Our target is a flavin reductase from Alphaproteobacteria.

Target sequence: MPTSFSTIDPKVFWRILGMRAIGGAVVTARGPDGDAGFLALSVTHLTQNPPTLMLSIGKSTSALSAVRASGHFAVNYLPSSFSGLADVFGGRTALKGSDRFADGQWHQLLTGAPILRGAIGAMECRVVEEIERYDSVIVIGEIVNWTFDEGSRPLIYFSGRTLD

Starting minibinder: GPPAFDPDDINESLYGLEAKELLAVFQASDLDAAHFAPGSPALKLMEFAIASAVDEGDEEVAAALREQLEERRRR

Modelled complex:
């Protein structure tokens, strides 16, 4: 039997999601038109066997085409000192598209996806499934490579803001 | 200089901003009527910002946001 509930408006939705502290992450891919990326708020694990994560990407997010075309992406966890980079990939600066990838700040490892120098951790993923739902695409990726740097403090979001 | 954003590539983190912060983002942006077409990402963010200002009880910010929408739609 279906159950009817009142729809939570978008302001309440984002306020509720902001009650959980999350680590800042930039998801990146190399597409035919250059490097692309976005500040991702939904990266989470799916299962350890096989080692798999999932995230949602809005259908209007420019990085989606690069993820689809390459079949790969990277998840770059930001150190606390990189709040400026979160602003760039969060769309809060004048930099757009591939201009957001400063020379010397990014490199490649296994998949070609841009990997952030100084990330507290990064994972490279092969796309194994895409599921269209509503205005978004659920992307499921198998982790095929990784790095980490144990000395760095993470950039943390809480209540729509970064914590110091 | 004032913050700018890409109206064709709205990041969901912008939905974490307060209504006054969103007003500043829109005031700093060079947008026109095409950016506020029905279903566009910028229109969705603007509608969110107006609703947020109303919920916060900030009538001045709500009015300023509505004026931004009306002025840019006339361009």
């Amino acid at each position: 039997m279906p159950t009817s509930f009142s729809t939570i408006d978008p302001k309440v939705f984002w306020r509720i999601l902001g009650m959980r502290a999350i680590g800042g992450a930039v998801v990146t891919a190399r597409g035919p038109d250059g490097d692309a990326g976005f500040l991702a708020l939904s990266v989470t694990h799916l299962t350890q066997n096989p080692p798999t994560l999932m995230l949602s990407i809005g259908k209007s997010t420019s990085a989606l085409s690069a993820v689809r075309a390459s079949g790969h992406f990277a998840v770059n966890y930001l150190p606390s000192s990189f709040s400026g980079l979160a602003d760039v990939f969060g769309g809060r600066t004048a930099l757009k598209g591939s201009d957001r990838f400063a020379d010397g700040q990014w490199h490649q490892l296994l998949t070609g996806a841009p990997i952030l120098r100084g990330a507290i951790g990064a994972m490279e993923c092969r796309v194994v499934e895409e599921i269209e739902r509503y205005d978004s695409v659920i992307v499921i990726g198998e982790i095929v490579n990784w790095t980490f740097d144990e000395g760095s403090r993470p950039l943390i979001y809480f209540s729509g803001r970064t914590l110091d | 200089g004032p913050p700018a954003f890409d109206p064709d590539d709205i990041n969901e983190s912008l939905y974490g901003l307060e209504a006054k912060e969103l007003l500043a983002v829109f005031q700093a942006s060079d947008l026109d009527a095409a950016h506020f077409a029905p279903g566009s990402p910028a229109l969705k963010l603007m509608e969110f910002a107006i609703a947020s200002a109303v919920d916060e009880g900030d009538e001045e910010v709500a009015a300023a946001l509505r004026e931004q929408l009306e002025e840019r739609r006339r361009r």

Every structure and effect here is computed, not measured, with effects reflecting how a prediction model rates the interface.

## Design 1

We begin with N11A and F48M in the binder, and predicted affinity falls sharply. N11 hydrogen-bonds to the target backbone at L39 and F89, while F48 rests against target P10, K11 and W14. Alanine cannot make those side-chain bonds, and methionine lacks the ring. Either loss could matter, but the variant cannot be placed reliably. The starting design remains our baseline.

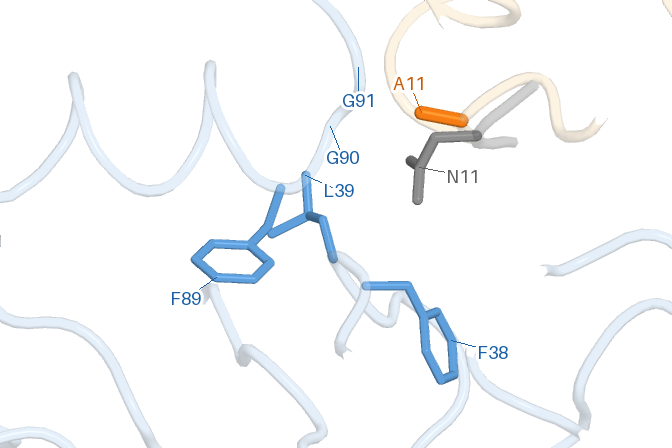
N11A overlaid on the baseline pose near target L39 and F89, with the old side chain gray, the new one orange and target residues blue. The close-ups each come from a single predicted structure, whose polar contacts are dashed; a bond that most other predictions lack is treated as absent in the text.

## Design 2

Now take N11Q, Y15L and S52Q, which are expected to hurt badly. No dependable pose emerges. In the baseline, Y15 touches target W14 and S52 touches target K11. Glutamine at 11 keeps the amide, but its extra length may spoil the backbone bonds, and leucine at 15 gives up an aromatic contact.

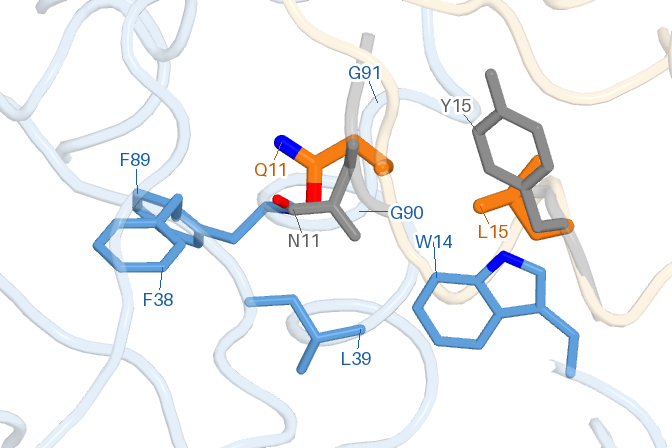
N11Q and Y15L overlaid on the baseline pose, beside target W14, L39 and F89.

## Design 3

With A4G, G16Y and D55K, predicted affinity rises. Position 4 keeps its backbone bond to target T93. G16, in the first helix, hardly reaches the target, whereas tyrosine lies against target W14, G18, L41 and G160. Lysine at 55 turns a like-charge encounter with target D9 into a salt bridge, although binder E18 loses its bridge to target R161. Packing and charge may both contribute, and all three mutations enter the baseline.

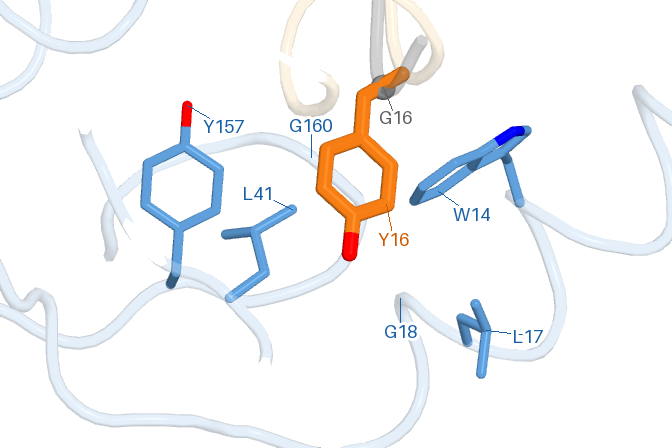
G16Y with target W14, G18, L41 and G160.

## Design 4

Next come E12M and L14H, and predicted affinity drops steeply. Binder E12 sits against target W14 and L41, and binder L14 against target R92. The replacements change both shape and polarity, but their placement is too uncertain to tell us what goes wrong.

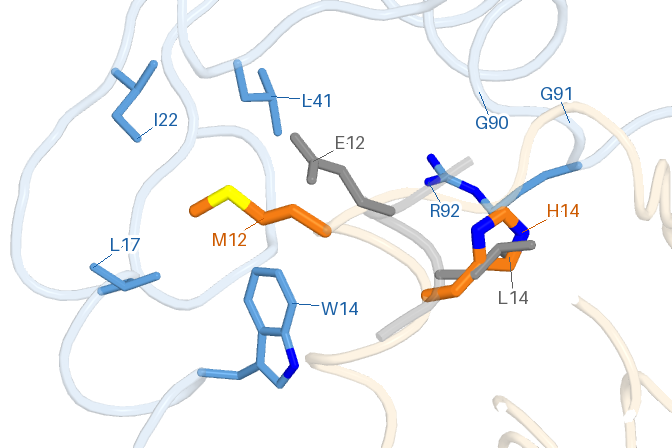
E12M and L14H near target W14, L41 and R92.

## Design 5

G1Y, P2E, I10V and K20E together are expected to help. Where glycine had no lasting contact, Y1 lies across target G84, V88, T93 and L95. Binder E2 and G4 gain backbone-to-backbone bonds with target A94 and R92, respectively, while K55 loses its salt bridge. Positions 10 and 20 stay off the interface, so a better-anchored N-terminus is the likely explanation. We carry all four forward.

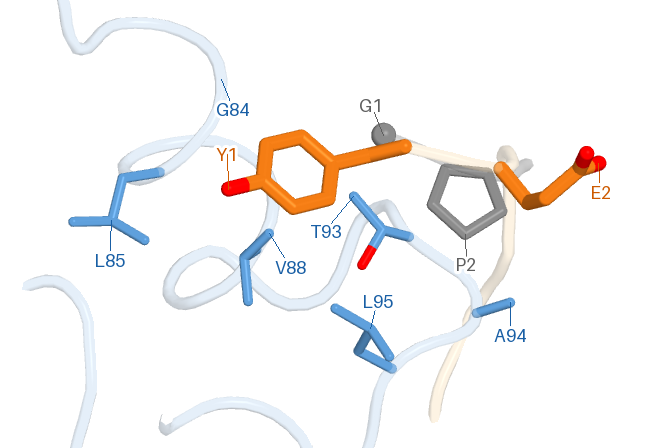
G1Y and P2E beside target V88, T93, A94 and L95.

## Design 6

What about Y15G with V61A? Predicted affinity plunges, and no trustworthy pose remains. Glycine removes the ring that meets target W14 and may loosen the first helix. Binder V61 has no regular target partner, though shrinking it could disturb the fold.

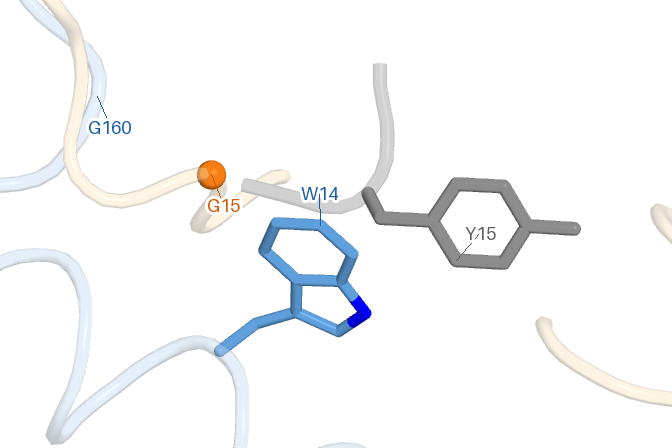
Y15G overlaid on the baseline pose, with target W14 and G160.

## Design 7

Here we combine Y16Q, E18K, K55P and E56Q, and predicted affinity falls. Q16 still reaches target W14 and G160 but loses G18 and L41. Binder E18, by now paired with target K11, becomes a positive charge near target R161. Proline at 55 loses target D9 and may strain its helix, while position 56 loses a marginal contact. We cannot separate these costs.

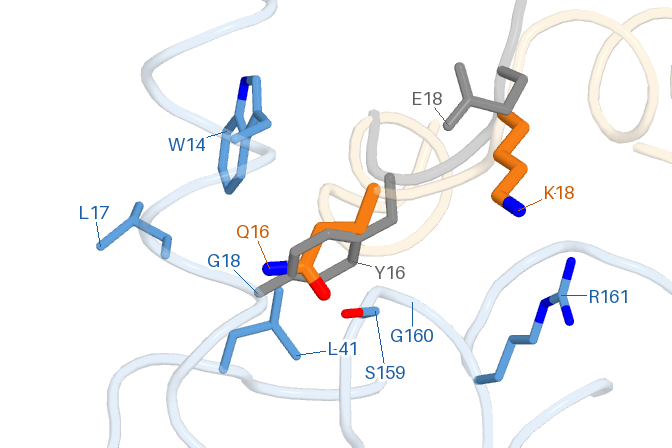
Y16Q and E18K with target W14, L41 and R161.

## Design 8

Y1F, D8P and D9N are expected to hurt a great deal. Phenylalanine fails to hold tyrosine's patch, and P8 loses a faint contact with target S60. Binder position 9 trades hydrogen bonds with target S62 for packing against T61. The backbone bonds from binder E2 and G4 also disappear, suggesting that the whole loop is unsettled.

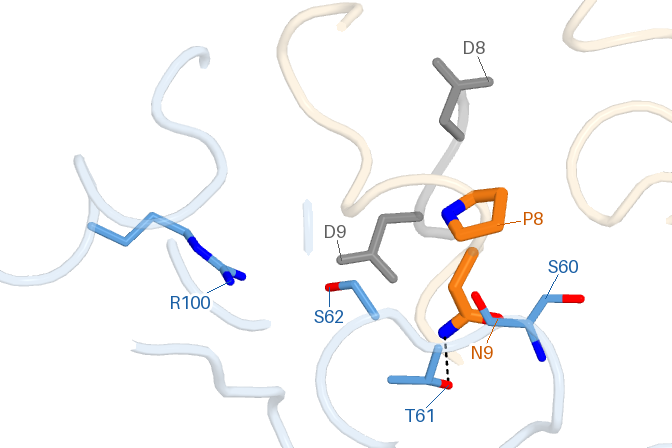
D9N and D8P beside target S60, T61 and S62.

## Design 9

Pair Y1Q with Y15F, and predicted affinity falls a long way. Q1 retains only target L95 from the tyrosine's patch. Binder G4 loses its bond to target R92, although F5 gains one to target T93. Since F15 still meets target W14, position 1 is the likelier cause, but the missing hydroxyl at 15 could also count.

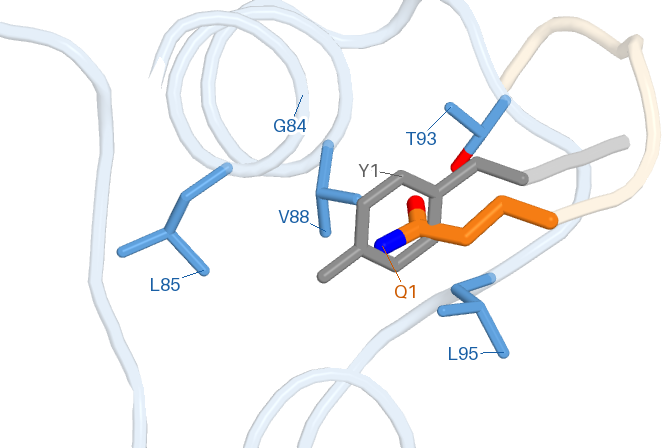
Y1Q with target G84, V88, T93 and L95.

## Design 10

For Y1D, D6E and E56K, we see a large decline in predicted affinity. Aspartate, short and charged, leaves the patch around target V88 and L95. E6 still touches target K96, and K56 has no stable partner. Binder E2, G4 and N11 lose bonds to target A94, R92 and F89, respectively. New packing elsewhere and a restored K55 salt bridge apparently cannot compensate.

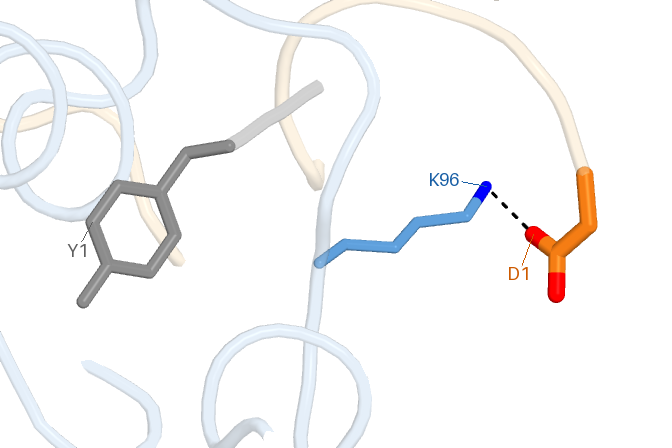
Y1D near target K96, with the old binder overlaid on the new pose.

## Design 11

F5L and Y15W lower predicted affinity. Position 5 only grazes the target before and after, and the larger ring at 15 still meets target W14. Binder E12 loses its own contact with W14, perhaps through crowding, but gains a bond to the backbone of target L41. With other contacts also gained, there is no clear explanation.

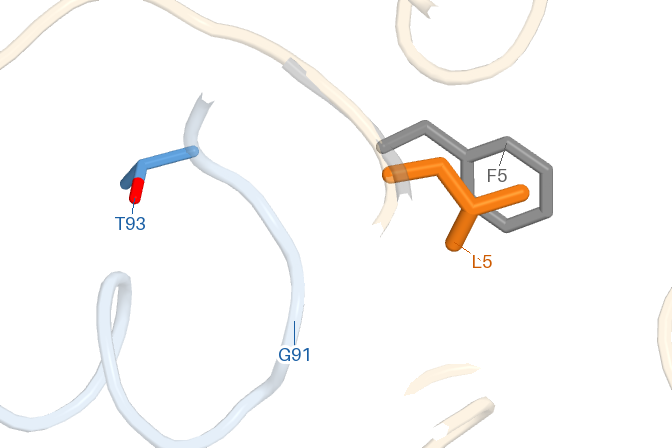
F5L beside target G91 and T93.

## Design 12

Now consider P3K and P7E, which are expected to hurt severely. Position 3 stays at the fringe of the interface, E7 gains a salt bridge to target K96, and K55 regains its own. Yet binder G4 loses its bond to target R92. Prolines restrict a backbone, so these may hold the loop in a useful shape.

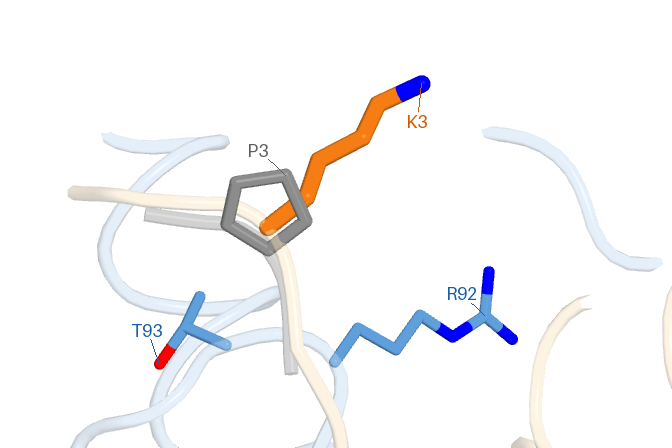
P3K with target R92 and T93.

## Design 13

When F5L, D8R, D9H and N11F arrive together, predicted affinity falls heavily. The binder has no reliable placement, so we reason from the baseline. Positions 5 and 8 merely brush the target, but D9 and N11 make hydrogen bonds that bulky rings would probably disrupt.

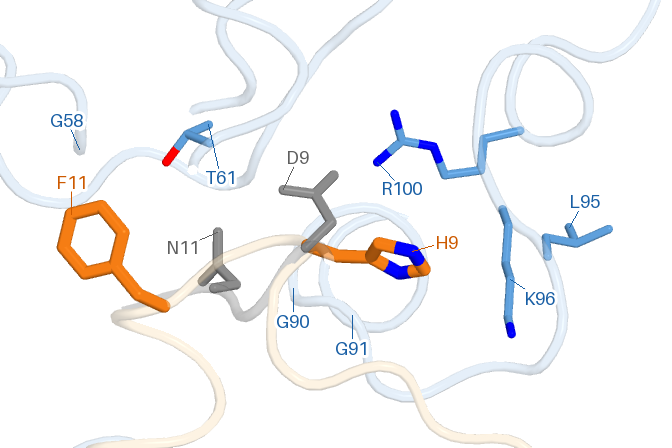
D9H and N11F overlaid on the baseline pose, near target T61, G90 and R100.

## Design 14

Y16F and E18F bring a steep fall in predicted affinity. Position 16 keeps its ring but loses its hydroxyl, and position 18 loses the charge that pairs with target K11. Either polar group may matter, and the new pose is too uncertain to decide between them.

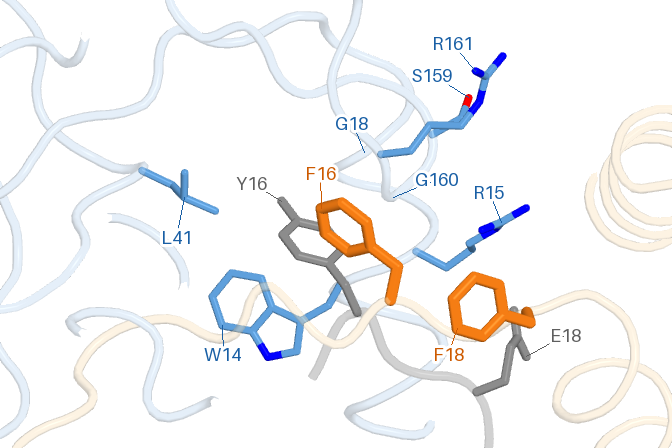
Y16F and E18F near target W14, G160 and R161.

## Design 15

With V25M and F36L, predicted affinity rises. Neither position makes a lasting target contact, before or after. Binder E12 gains packing against target L41, so an adjustment within the fold is possible, though the contacts do not establish a cause. Both mutations join the baseline.

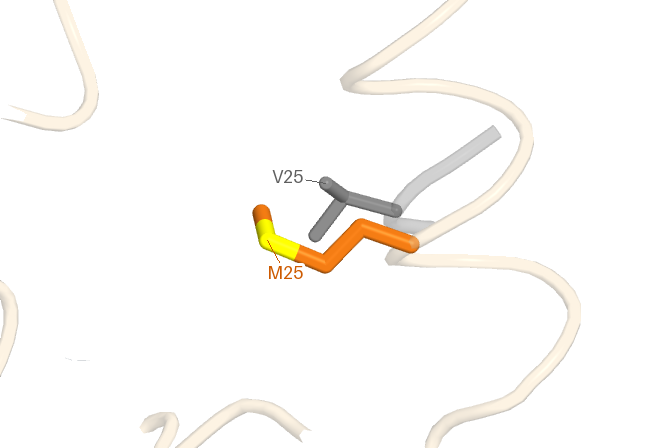
V25M, with no target residue close enough to draw.

## Design 16

Y1L, G4H and D6Q are expected to hurt. Leucine gives up tyrosine's patch and only skims target D87. H4 exchanges the backbone bond to target R92 for packing against T93 and A94. Q6 adds hydrogen bonds to those same two residues, but binder E2 loses its bond to A94. The additions seem insufficient to replace the N-terminal anchor.

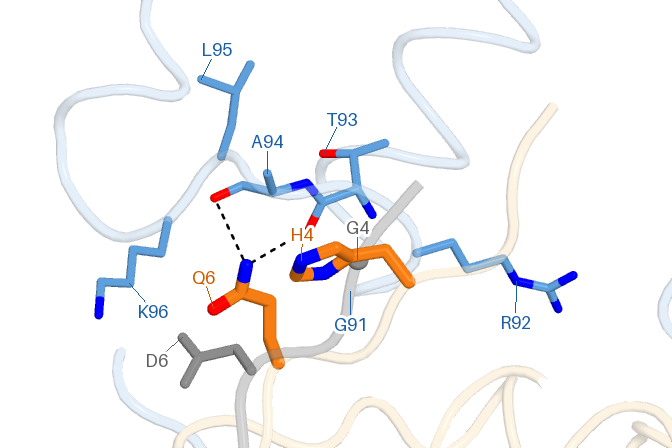
D6Q and G4H with target R92, T93, A94 and K96.

## What the target wants

The best binder is design 15, with predicted affinity far above the start. It carries G1Y, P2E, A4G, I10V, G16Y, K20E, V25M, F36L and D55K.

Final sequence: YEPGFDPDDVNESLYYLEAEELLAMFQASDLDAAHLAPGSPALKLMEFAIASAVKEGDEEVAAALREQLEERRRR

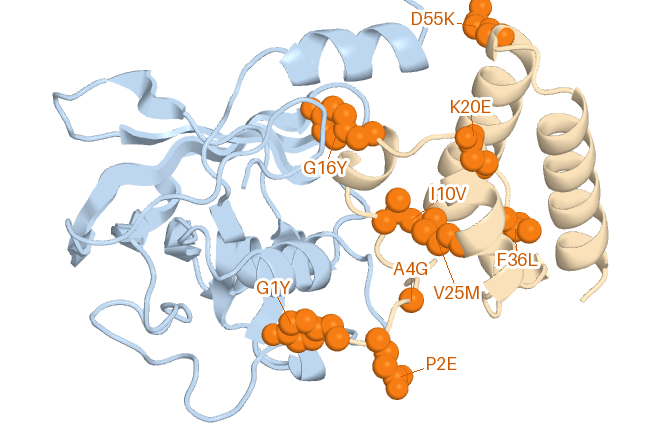
The final complex, with the target pale blue, the binder pale orange and side chains that differ from the start as orange spheres.

Because mutations always come in groups here, each position's role is an inference. The predictions favor an N-terminal loop with tyrosine at 1 against target V88 and L95, and backbone bonds from positions 2 and 4 to target A94 and R92. They also favor short polar side chains further along: binder D9 for target S62, and N11 for the target backbone at L39 and F89.

Around target W14, the preference is for aromatic packing from binder Y15, Y16 and F48, with E12 alongside and binder L14 against target R92. Complementary charges appear to suit the site too, with glutamate at 18 facing target K11 and lysine at 55 facing target D9.

The predictions argue against replacing the interface tyrosines, resizing N11 or removing the prolines at 3 and 7. They also suggest that an extra salt bridge is a poor trade for the loop's backbone hydrogen bonds.